# Designing an antibody Fv against glutathione S-transferase

The target is glutathione S-transferase from Pseudomonadota, possibly a single domain of it.

Target (residues cited without a prefix): MARIGAPPAARDDVVHAVHERIAFCWAHMDSRLSPGSYLLGDALTVLDLYVTVVSRFGPWRARFCEVAPRMAPVVRRVDNEPRLQAFWRERFALE

Starting Fv (heavy chain H: and light chain L:, each numbered sequentially): VH: QVQLQQPGAELVKPGASVKLSCKASGYTFTIYYMNWVKQRPGQGLEWIGNIFPYNGMVNYNERFKSKATLTVDTSSSTAYMQLSSLTSDDSAVYYCARISMGDGRNDYWGQGTLVTVSA VL: EIVMTQAAPSVPVTPGESVSISCRSSKSLVNDDGNTGLYWFLQRPGQSPQLLIYRVSNRASGVPDRFSGSGSGTAFTLRISRVEAEDVGVYYCLQILQAPYTFGAGTKLELK

Modelled complex:
């Protein structure tokens, strides 16, 4: 349906639909993983970084942790990984 | 519009089992926990457990683990709770409810099924 | 398991009056990501429960702004300003920090 001139409520419906599709993808990915300390085992990989960042965007971290219980401890661990703190500051401190 | 449809009543005999249904519509069934809640007449709410339909993972309240069995049929978007070895203590209204922990903004409850256990 | 205590089983109120309903938990409800798993529900006579407040202080969709939640850790308050007749019912707090999820015993709001 045309979105030109759509009211704010109609835009919210589209965002909600997109967020549900994203949540479904998170649940699907979670069902196919057997994480160790990190998503693919005991070693930190770029997948851990990517998922940790993506889990902060809509439909947000709390929903991610709800639908992805196997990945939730990993993203929390990566958030607090001491060796990544400089990386997080540099990545998000753009000028 | 989200709806959770439950049958209104079940009359059962002591010692029997009953399987309560909760048919969901209006949302993506697989990615939300379905909760089950017991309420005896004139009394408070007790959480029985929940199930995540995508993978069938169940969390039970230990008090109900030998009494209740939670399942889903994702092809029909229906959640089930089987109550076994019924006694008069099981006479109550049983609700199914979608209570999202991540989204939080809305909940949806069935109208409840009144289970009456009577000889 | 986490025990949820609503000390007042009932609270009589006059329409237009403001009231507060208390709930305490036996342990902190703050999870690892800083969210607090405390919810408030209203069950009107003959109806299913409905969510009023999620995560301590957030109003559910369609809930009037005269309902507000506050608190932290183990002590929580639901405040209802300018009580209306439709606010009659039983108010339950619920913790969803860890299974088994547990309700308070409920606080019945009654018009005088």
């Amino acid at each position: 349906m045309a979105r030109i001139g759509a009211p704010p409520a109609a835009r919210d419906d589209v965002v909600h639909a997109v967020h549900e599709r994203i949540a479904f993808c998170w649940a699907h990915m979670d069902s196919r993983l057997s994480p160790g300390s990190y998503l693919l085992g005991d070693a930190l990989t770029v997948l851990d970084l990517y998922v940790t960042v993506v889990s902060r965007f809509g439909p947000w971290r709390a929903r991610f942790c709800e639908v992805a219980p196997r990945m939730a401890p990993v993203v929390r661990r990566v958030d607090n990984e001491p060796r990544l703190q400089a990386f997080w500051r540099e990545r998000f401190a753009l000028e | 519009q989200v709806q959770l449809q439950q049958p209104g009543a079940e009359l059962v005999k002591p010692g029997a089992s009953v399987k309560l249904s909760c048919k969901a519509s209006g949302y993506t069934f697989t990615i939300y926990y379905m909760n089950w809640v017991k309420q005896r007449p004139g009394q408070g709410l007790e959480w029985i457990g929940n199930i995540f339909p995508y993978n069938g993972m169940v969390n039970y309240n230990e008090r109900f683990k030998s009494k209740a069995t939670l399942t889903v049929d994702t092809s029909s978007s229906t959640a089930y709770m089987q109550l076994s070895s019924l006694t008069s203590d099981d006479s109550a209204v049983y609700y199914c409810a979608r209570i999202s922990m991540g989204d939080g903004r809305n909940d949806y409850w069935g109208q409840g099924t009144l289970v009456t256990v009577s000889a | 398991e986490i025990v949820m205590t609503q000390a007042a089983p009932s609270v009589p109120v006059t329409p237009g009056e403001s009231v507060s309903i208390s709930c305490r938990s036996s342990k902190s409800l703050v999870n690892d990501d800083g969210n607090t798993g405390l919810y408030w529900f209203l069950q009107r006579p003959g109806q299913s429960p409905q969510l009023l407040i999620y995560r301590v202080s957030n109003r559910a969709s369609g809930v009037p702004d005269r309902f507000s939640g506050s608190g932290s850790g183990t002590a929580f308050t639901l405040r209802i300003s300018r009580v209306e007749a439709e606010d009659v019912g039983v108010y339950y707090c619920l913790q969803i920090l860890q299974a088994p999820y547990t309700f308070g015993a409920g606080t019945k709001l009654e018009l005088k």

All structures and binding effects described here are predicted by computer, and none is measured in a laboratory.

## 1. H:Y32K

H:Y32K is expected to reduce affinity sharply. In the template, the best design so far, H:Tyr32 of CDR-H1 hydrogen-bonds to Glu20 and rests against Glu20 and Arg63. Lysine could in principle pair with the glutamate, but the mutant has no reliable binding pose. A positive charge appears to be a poor substitute for the ring.

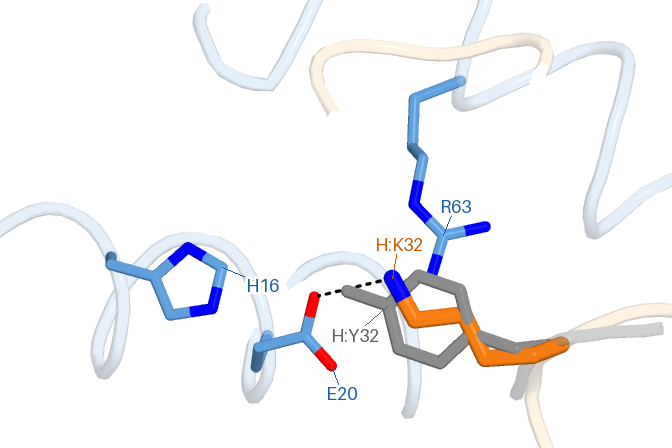
H:Y32K near His16, Glu20 and Arg63, with the old side chain in gray, the new one in orange and target residues in blue. Each close-up shows one of several predicted models, with close polar atoms joined by dashes; the discussion ignores those that don't recur across predictions.

## 2. H:Y32L

With H:Y32L, the Fv is expected to be a much weaker binder. Leucine is hydrophobic but lacks tyrosine's flat ring and hydroxyl, and again no dependable pose emerges. Greasy bulk alone seems insufficient beside Glu20 and Arg63.

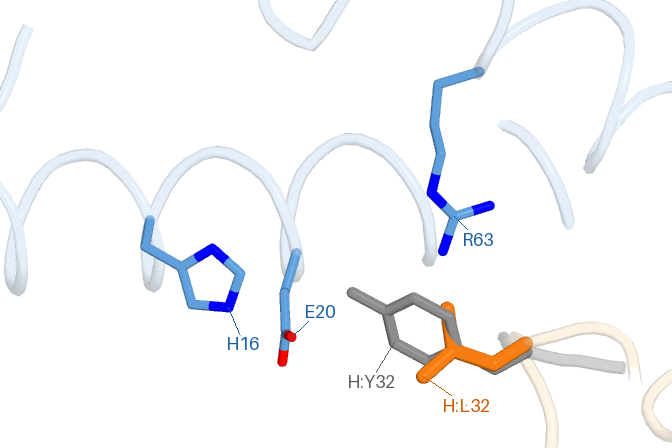
H:Y32L beside His16, Glu20 and Arg63.

## 3. H:Y54D

A large drop in affinity is expected from H:Y54D. In CDR-H2, H:Tyr54 covers the helical residues Phe24, Ala27, His28 and Ser31 and hydrogen-bonds to His28. With aspartate, the complex cannot be placed with confidence. A negative charge may be costly on this partly nonpolar patch, which also lies near Asp30.

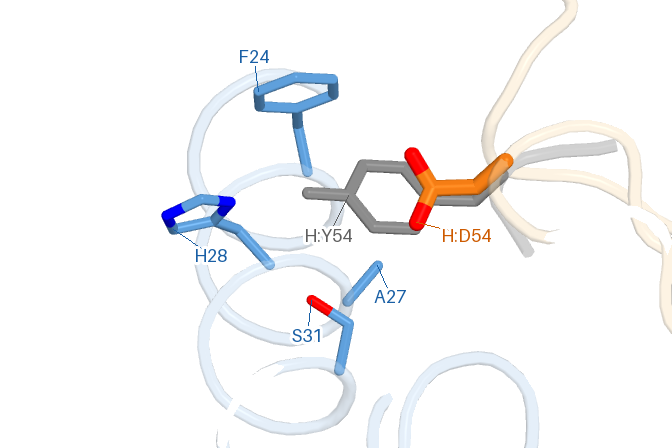
H:Y54D laid onto the template's pose, with Phe24, Ala27, His28 and Ser31.

## 4. H:T28K

H:T28K is expected to leave affinity about the same. H:Thr28 in CDR-H1 hydrogen-bonds to Glu20, whereas lysine lies against that residue without forming a salt bridge. One modest contact seems to replace another, and the template stays.

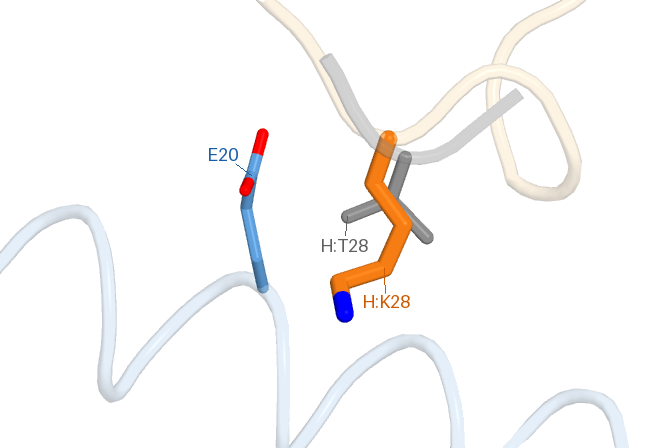
H:T28K next to Glu20.

## 5. H:Y33G and H:I99K

Together, H:Y33G and H:I99K are expected to give a weaker binder. H:Tyr33 in CDR-H1 packs against Glu66, which glycine only grazes. H:Ile99 in CDR-H3 has no lasting target contact, and its replacement hardly reaches Glu66. Losing the ring is a plausible cause, though the two effects cannot be separated.

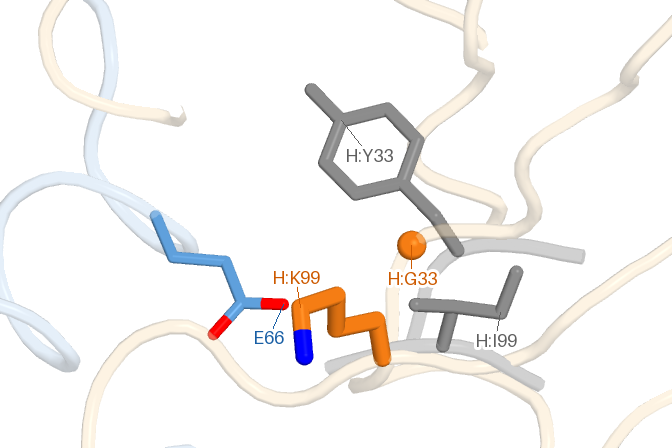
H:Y33G and H:I99K around Glu66.

## 6. H:I31W and H:F52Y

The pair H:I31W and H:F52Y is expected to reduce affinity greatly. H:Ile31 in CDR-H1 sits against Glu20 and Phe24, with its backbone hydrogen-bonded to Arg63, while H:Phe52 in CDR-H2 contacts Ala27 and Val67. The mutant has no trustworthy pose. Tryptophan may crowd the site, but this design cannot assign the blame.

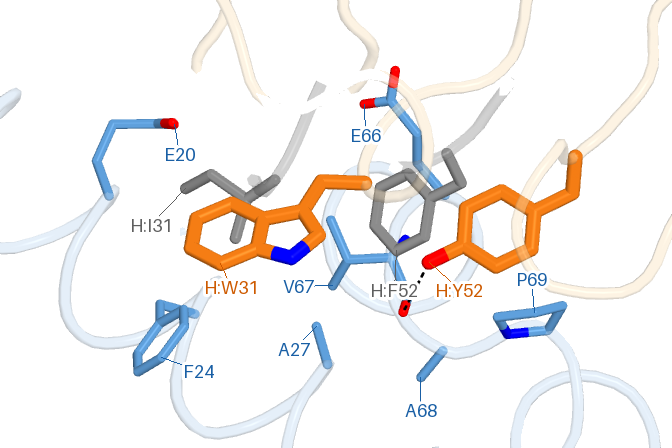
H:I31W and H:F52Y amid Glu20, Phe24, Ala27, Val67 and their neighbors.

## 7. H:I31F and H:Y32A

A far weaker binder is expected from H:I31F with H:Y32A, and its pose is uncertain. Alanine removes the tyrosine that engages Glu20 and Arg63, which could suffice given designs 1 and 2. Phenylalanine's own effect at H:31 remains unknown.

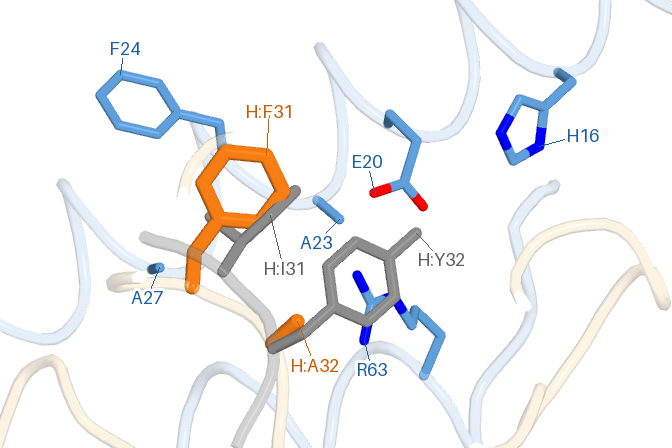
H:I31F and H:Y32A near Glu20, Phe24 and Arg63.

## 8. H:G102N

Little change in affinity is expected from H:G102N. H:Gly102 in CDR-H3 hydrogen-bonds to Glu66 through its backbone. Asparagine also bonds to Glu66, and it adds packing against Ala62 and a hydrogen bond to that residue's backbone. The cost of stripping water from the amide may offset these gains. The template is unchanged.

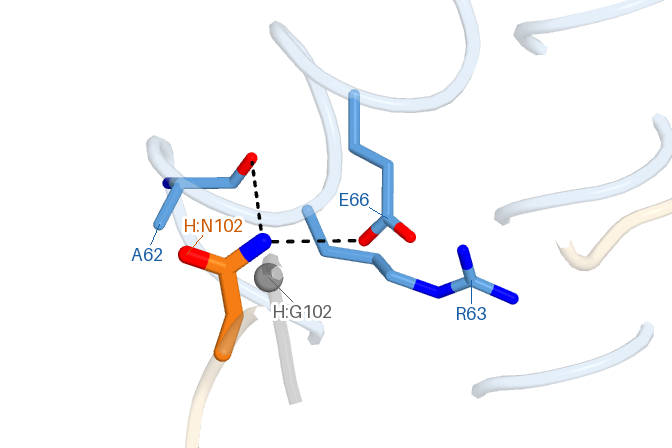
H:G102N with Ala62, Arg63 and Glu66.

## 9. H:T30I and H:F52Y

Combining H:T30I and H:F52Y is expected to enhance affinity. In CDR-H1, H:Thr30 only brushes Phe24, but isoleucine presses a nonpolar side chain against it. H:Tyr52 keeps the packing on Val67 and adds a hydrogen bond to its backbone, while giving up Ala27. H:Ile31 also loses its packing on Glu20.

Either mutation could supply the gain, and both enter the template. Since tyrosine fits here, H:I31W becomes the likelier problem in design 6.

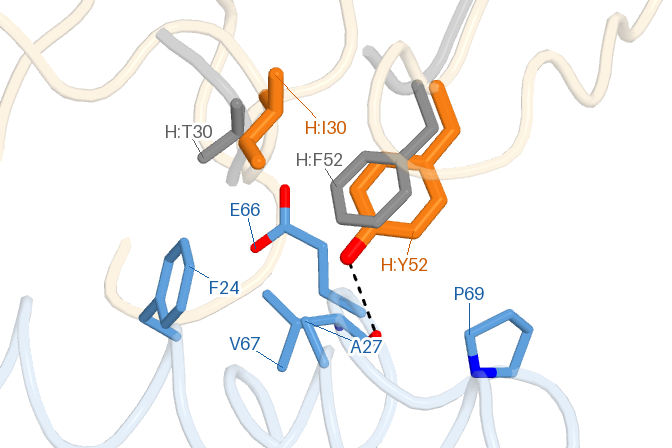
H:T30I and H:F52Y with Phe24, Ala27, Val67 and Pro69.

## 10. H:Y33W

H:Y33W is expected to make a stronger binder. Like the tyrosine, tryptophan packs against Glu66, but it also reaches the loop residue Pro69 and hydrogen-bonds to the Glu66 backbone. The indole probably suits this spot because it combines a broad face for proline with an NH donor. This design becomes the template.

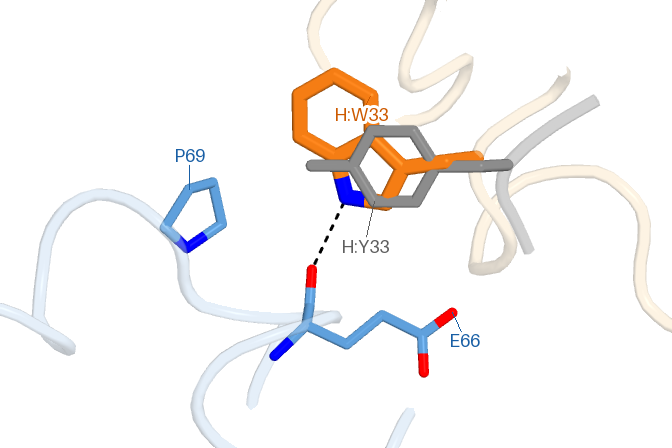
H:Y33W beside Glu66 and Pro69.

## 11. L:N31F

Affinity is expected to hold roughly steady with L:N31F. L:Asn31 in CDR-L1 scarcely meets Arg76, whereas phenylalanine settles against Cys65. L:Asp33 trades its salt bridge with Arg76 for a hydrogen bond to the Ala62 backbone. At Glu66, H:Ser100 gains a hydrogen bond and H:Met101 loses its packing. These exchanges appear to cancel, and the mutation is not kept.

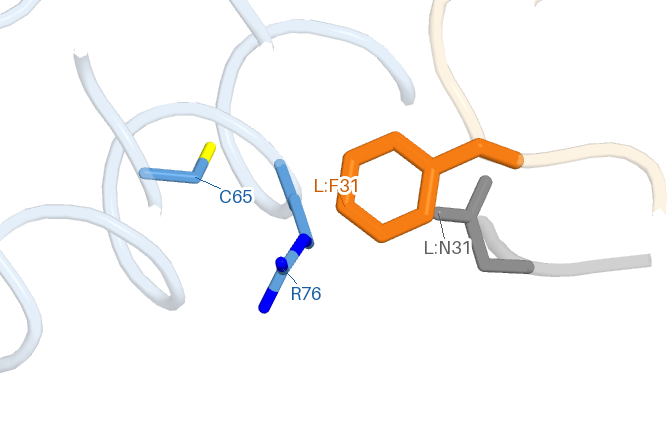
L:N31F near Cys65 and Arg76.

## 12. H:Y54T

H:Y54T is expected to have little effect on affinity. Threonine gives up the tyrosine's packing and its bond to His28, only skimming Ala27 and Ser31. H:Ser100 again replaces H:Met101 in engaging Glu66. The ring thus seems dispensable in this template, hinting that charge was the trouble in design 3, although that template differed. H:Tyr54 stays.

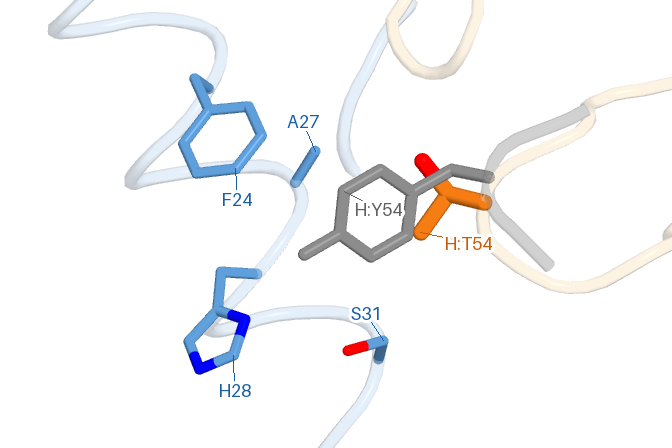
H:Y54T facing Phe24, Ala27, His28 and Ser31.

## 13. H:Y32S and L:N31F

H:Y32S with L:N31F is expected to reduce affinity. H:Tyr32 now packs against and hydrogen-bonds to both Glu20 and Arg63, while serine holds no steady contact. The pose shifts, with L:Phe31 lying against Arg61, Ala62 and Cys65.

H:Ile31 gains Ala23 and Ala27 but loses its bond to Arg63. H:Arg98 forms a salt bridge with Glu20, while H:Tyr54 leaves Phe24 and H:Met101 leaves Glu66. Because L:N31F alone is about neutral, serine is the likely cause.

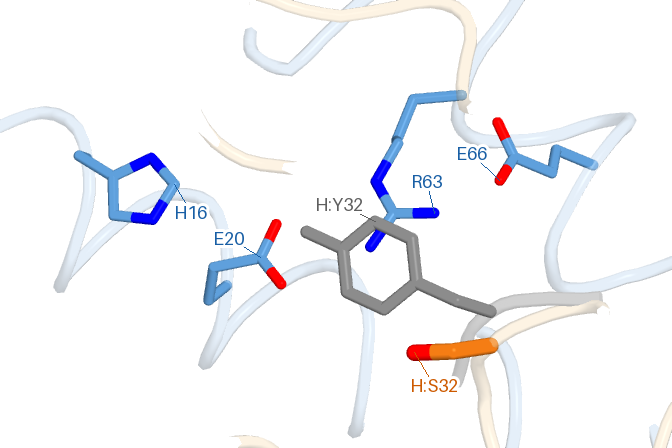
H:Y32S with His16, Glu20, Arg63 and Glu66.

## 14. H:Y52V

H:Y52V is expected to yield a much weaker binder. Tyrosine bonds to the Val67 backbone and packs against Val67 and Pro69, whereas valine makes no stable contact. H:Trp33 also loses Pro69, and H:Tyr54 exchanges its Phe24 packing and His28 bond for a hydrogen bond to Asp30. The ring at H:52 probably supports its neighbors as well as touching the target.

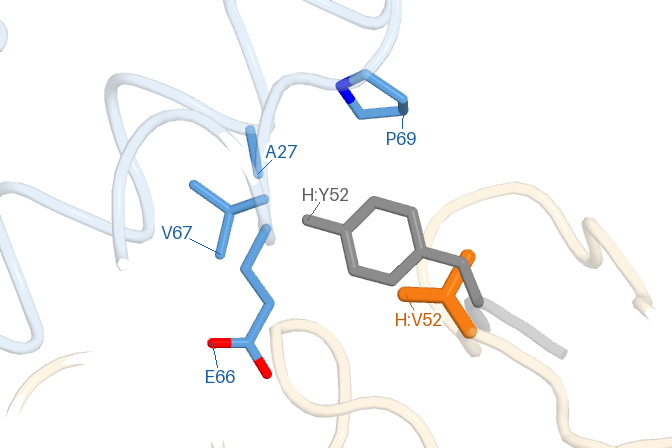
H:Y52V near Ala27, Glu66, Val67 and Pro69.

## 15. L:D33K

The charge reversal L:D33K is expected to reduce affinity. L:Asp33 in CDR-L1 forms salt bridges with Arg61 and Arg76, despite lying near the like-charged Asp79. Lysine instead pairs with Asp79 and contacts Glu95. The arginines apparently dominate this patch, favoring an acidic partner.

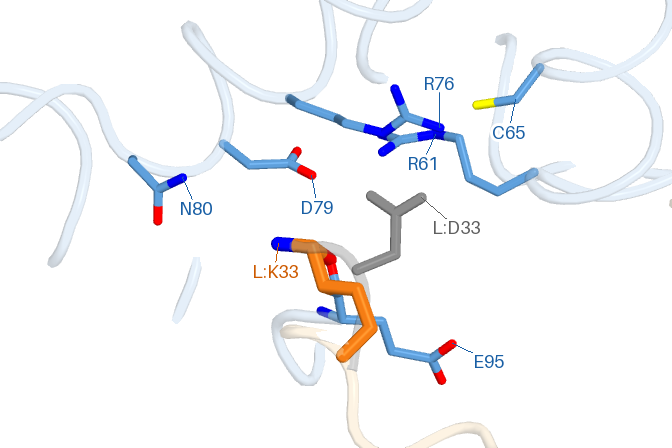
L:D33K among Arg61, Arg76, Asp79 and Glu95.

## 16. H:G104A

H:G104A is expected to enhance affinity, and it joins the template. Neither residue at this CDR-H3 position steadily touches the target. H:Ser100 gains a bond to Glu66 as H:Met101 loses its packing there, but the same exchange occurs in neutral designs 11 and 12. The contacts therefore do not explain the gain, though alanine may stiffen the loop.

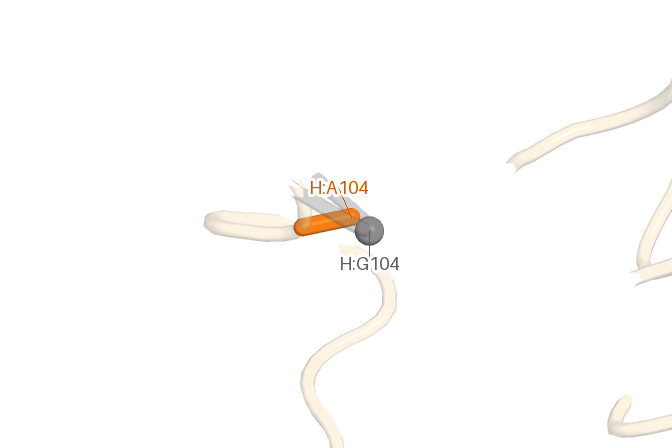
H:G104A, with no target residue close enough to draw.

## 17. H:Y32V

With H:Y32V, affinity is expected to fall steeply. Valine loses both of tyrosine's hydrogen bonds and only just reaches Arg63. Glu66 switches from H:Ser100 back to H:Met101, and L:Asp33 loses its salt bridge with Arg61. H:Asp103 no longer sits near the like-charged Glu20, but that relief seems too small to compensate for the missing tyrosine.

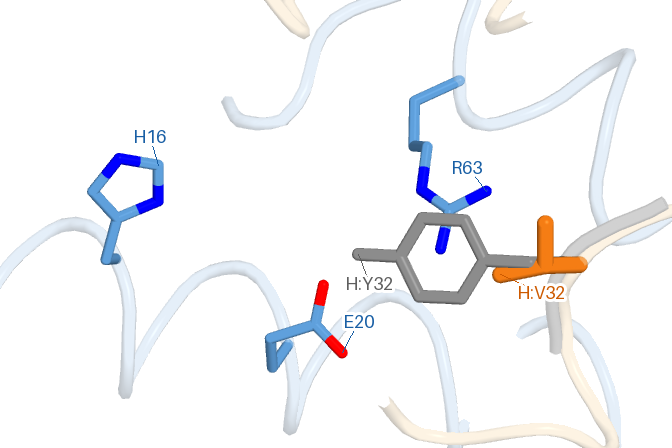
H:Y32V beside His16, Glu20 and Arg63.

## What the predictions favor

Design 16 is the best overall, carrying H:T30I, H:Y33W, H:F52Y and H:G104A. Its interface is confidently modelled, and it is expected to be a much stronger binder than the starting Fv.

Final Fv: VH: QVQLQQPGAELVKPGASVKLSCKASGYTFIIYWMNWVKQRPGQGLEWIGNIYPYNGMVNYNERFKSKATLTVDTSSSTAYMQLSSLTSDDSAVYYCARISMGDARNDYWGQGTLVTVSA VL: EIVMTQAAPSVPVTPGESVSISCRSSKSLVNDDGNTGLYWFLQRPGQSPQLLIYRVSNRASGVPDRFSGSGSGTAFTLRISRVEAEDVGVYYCLQILQAPYTFGAGTKLELK

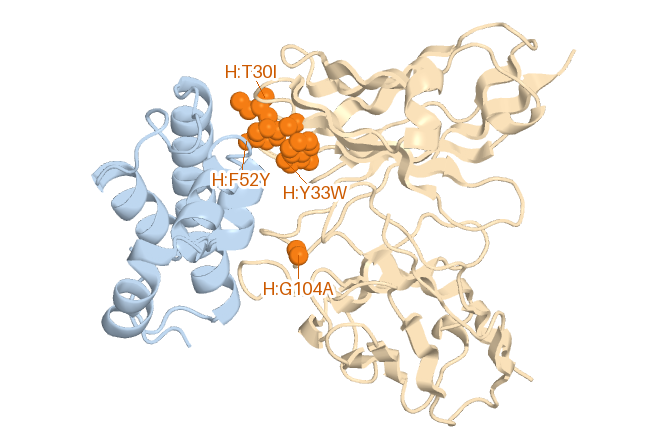
The final complex, with the target in pale blue, the binder in pale orange and the side chains that differ from the start as orange spheres.

The predictions favor an interface carried by heavy-chain aromatics that can also hydrogen-bond. Tyrosine at H:32 engages Glu20 and Arg63, and every design replacing it is expected to bind more weakly. Tryptophan at H:33 and tyrosine at H:52 cover Pro69 while bonding to the backbones of Glu66 and Val67.

Around this core, the models favor isoleucines at H:30 and H:31 against Phe24, an acid at L:33 for Arg61 and Arg76, and alanine over glycine at H:104. Positions H:28, H:54, H:102 and L:31 each tolerate an alternative without a predicted gain.

The changes to avoid are removing the rings at H:32 or H:52, placing an acid at H:54 and reversing the charge at L:33. Glycine at H:33, lysine at H:99 and large aromatics at H:31 are also suspect, although each is tested only alongside another mutation.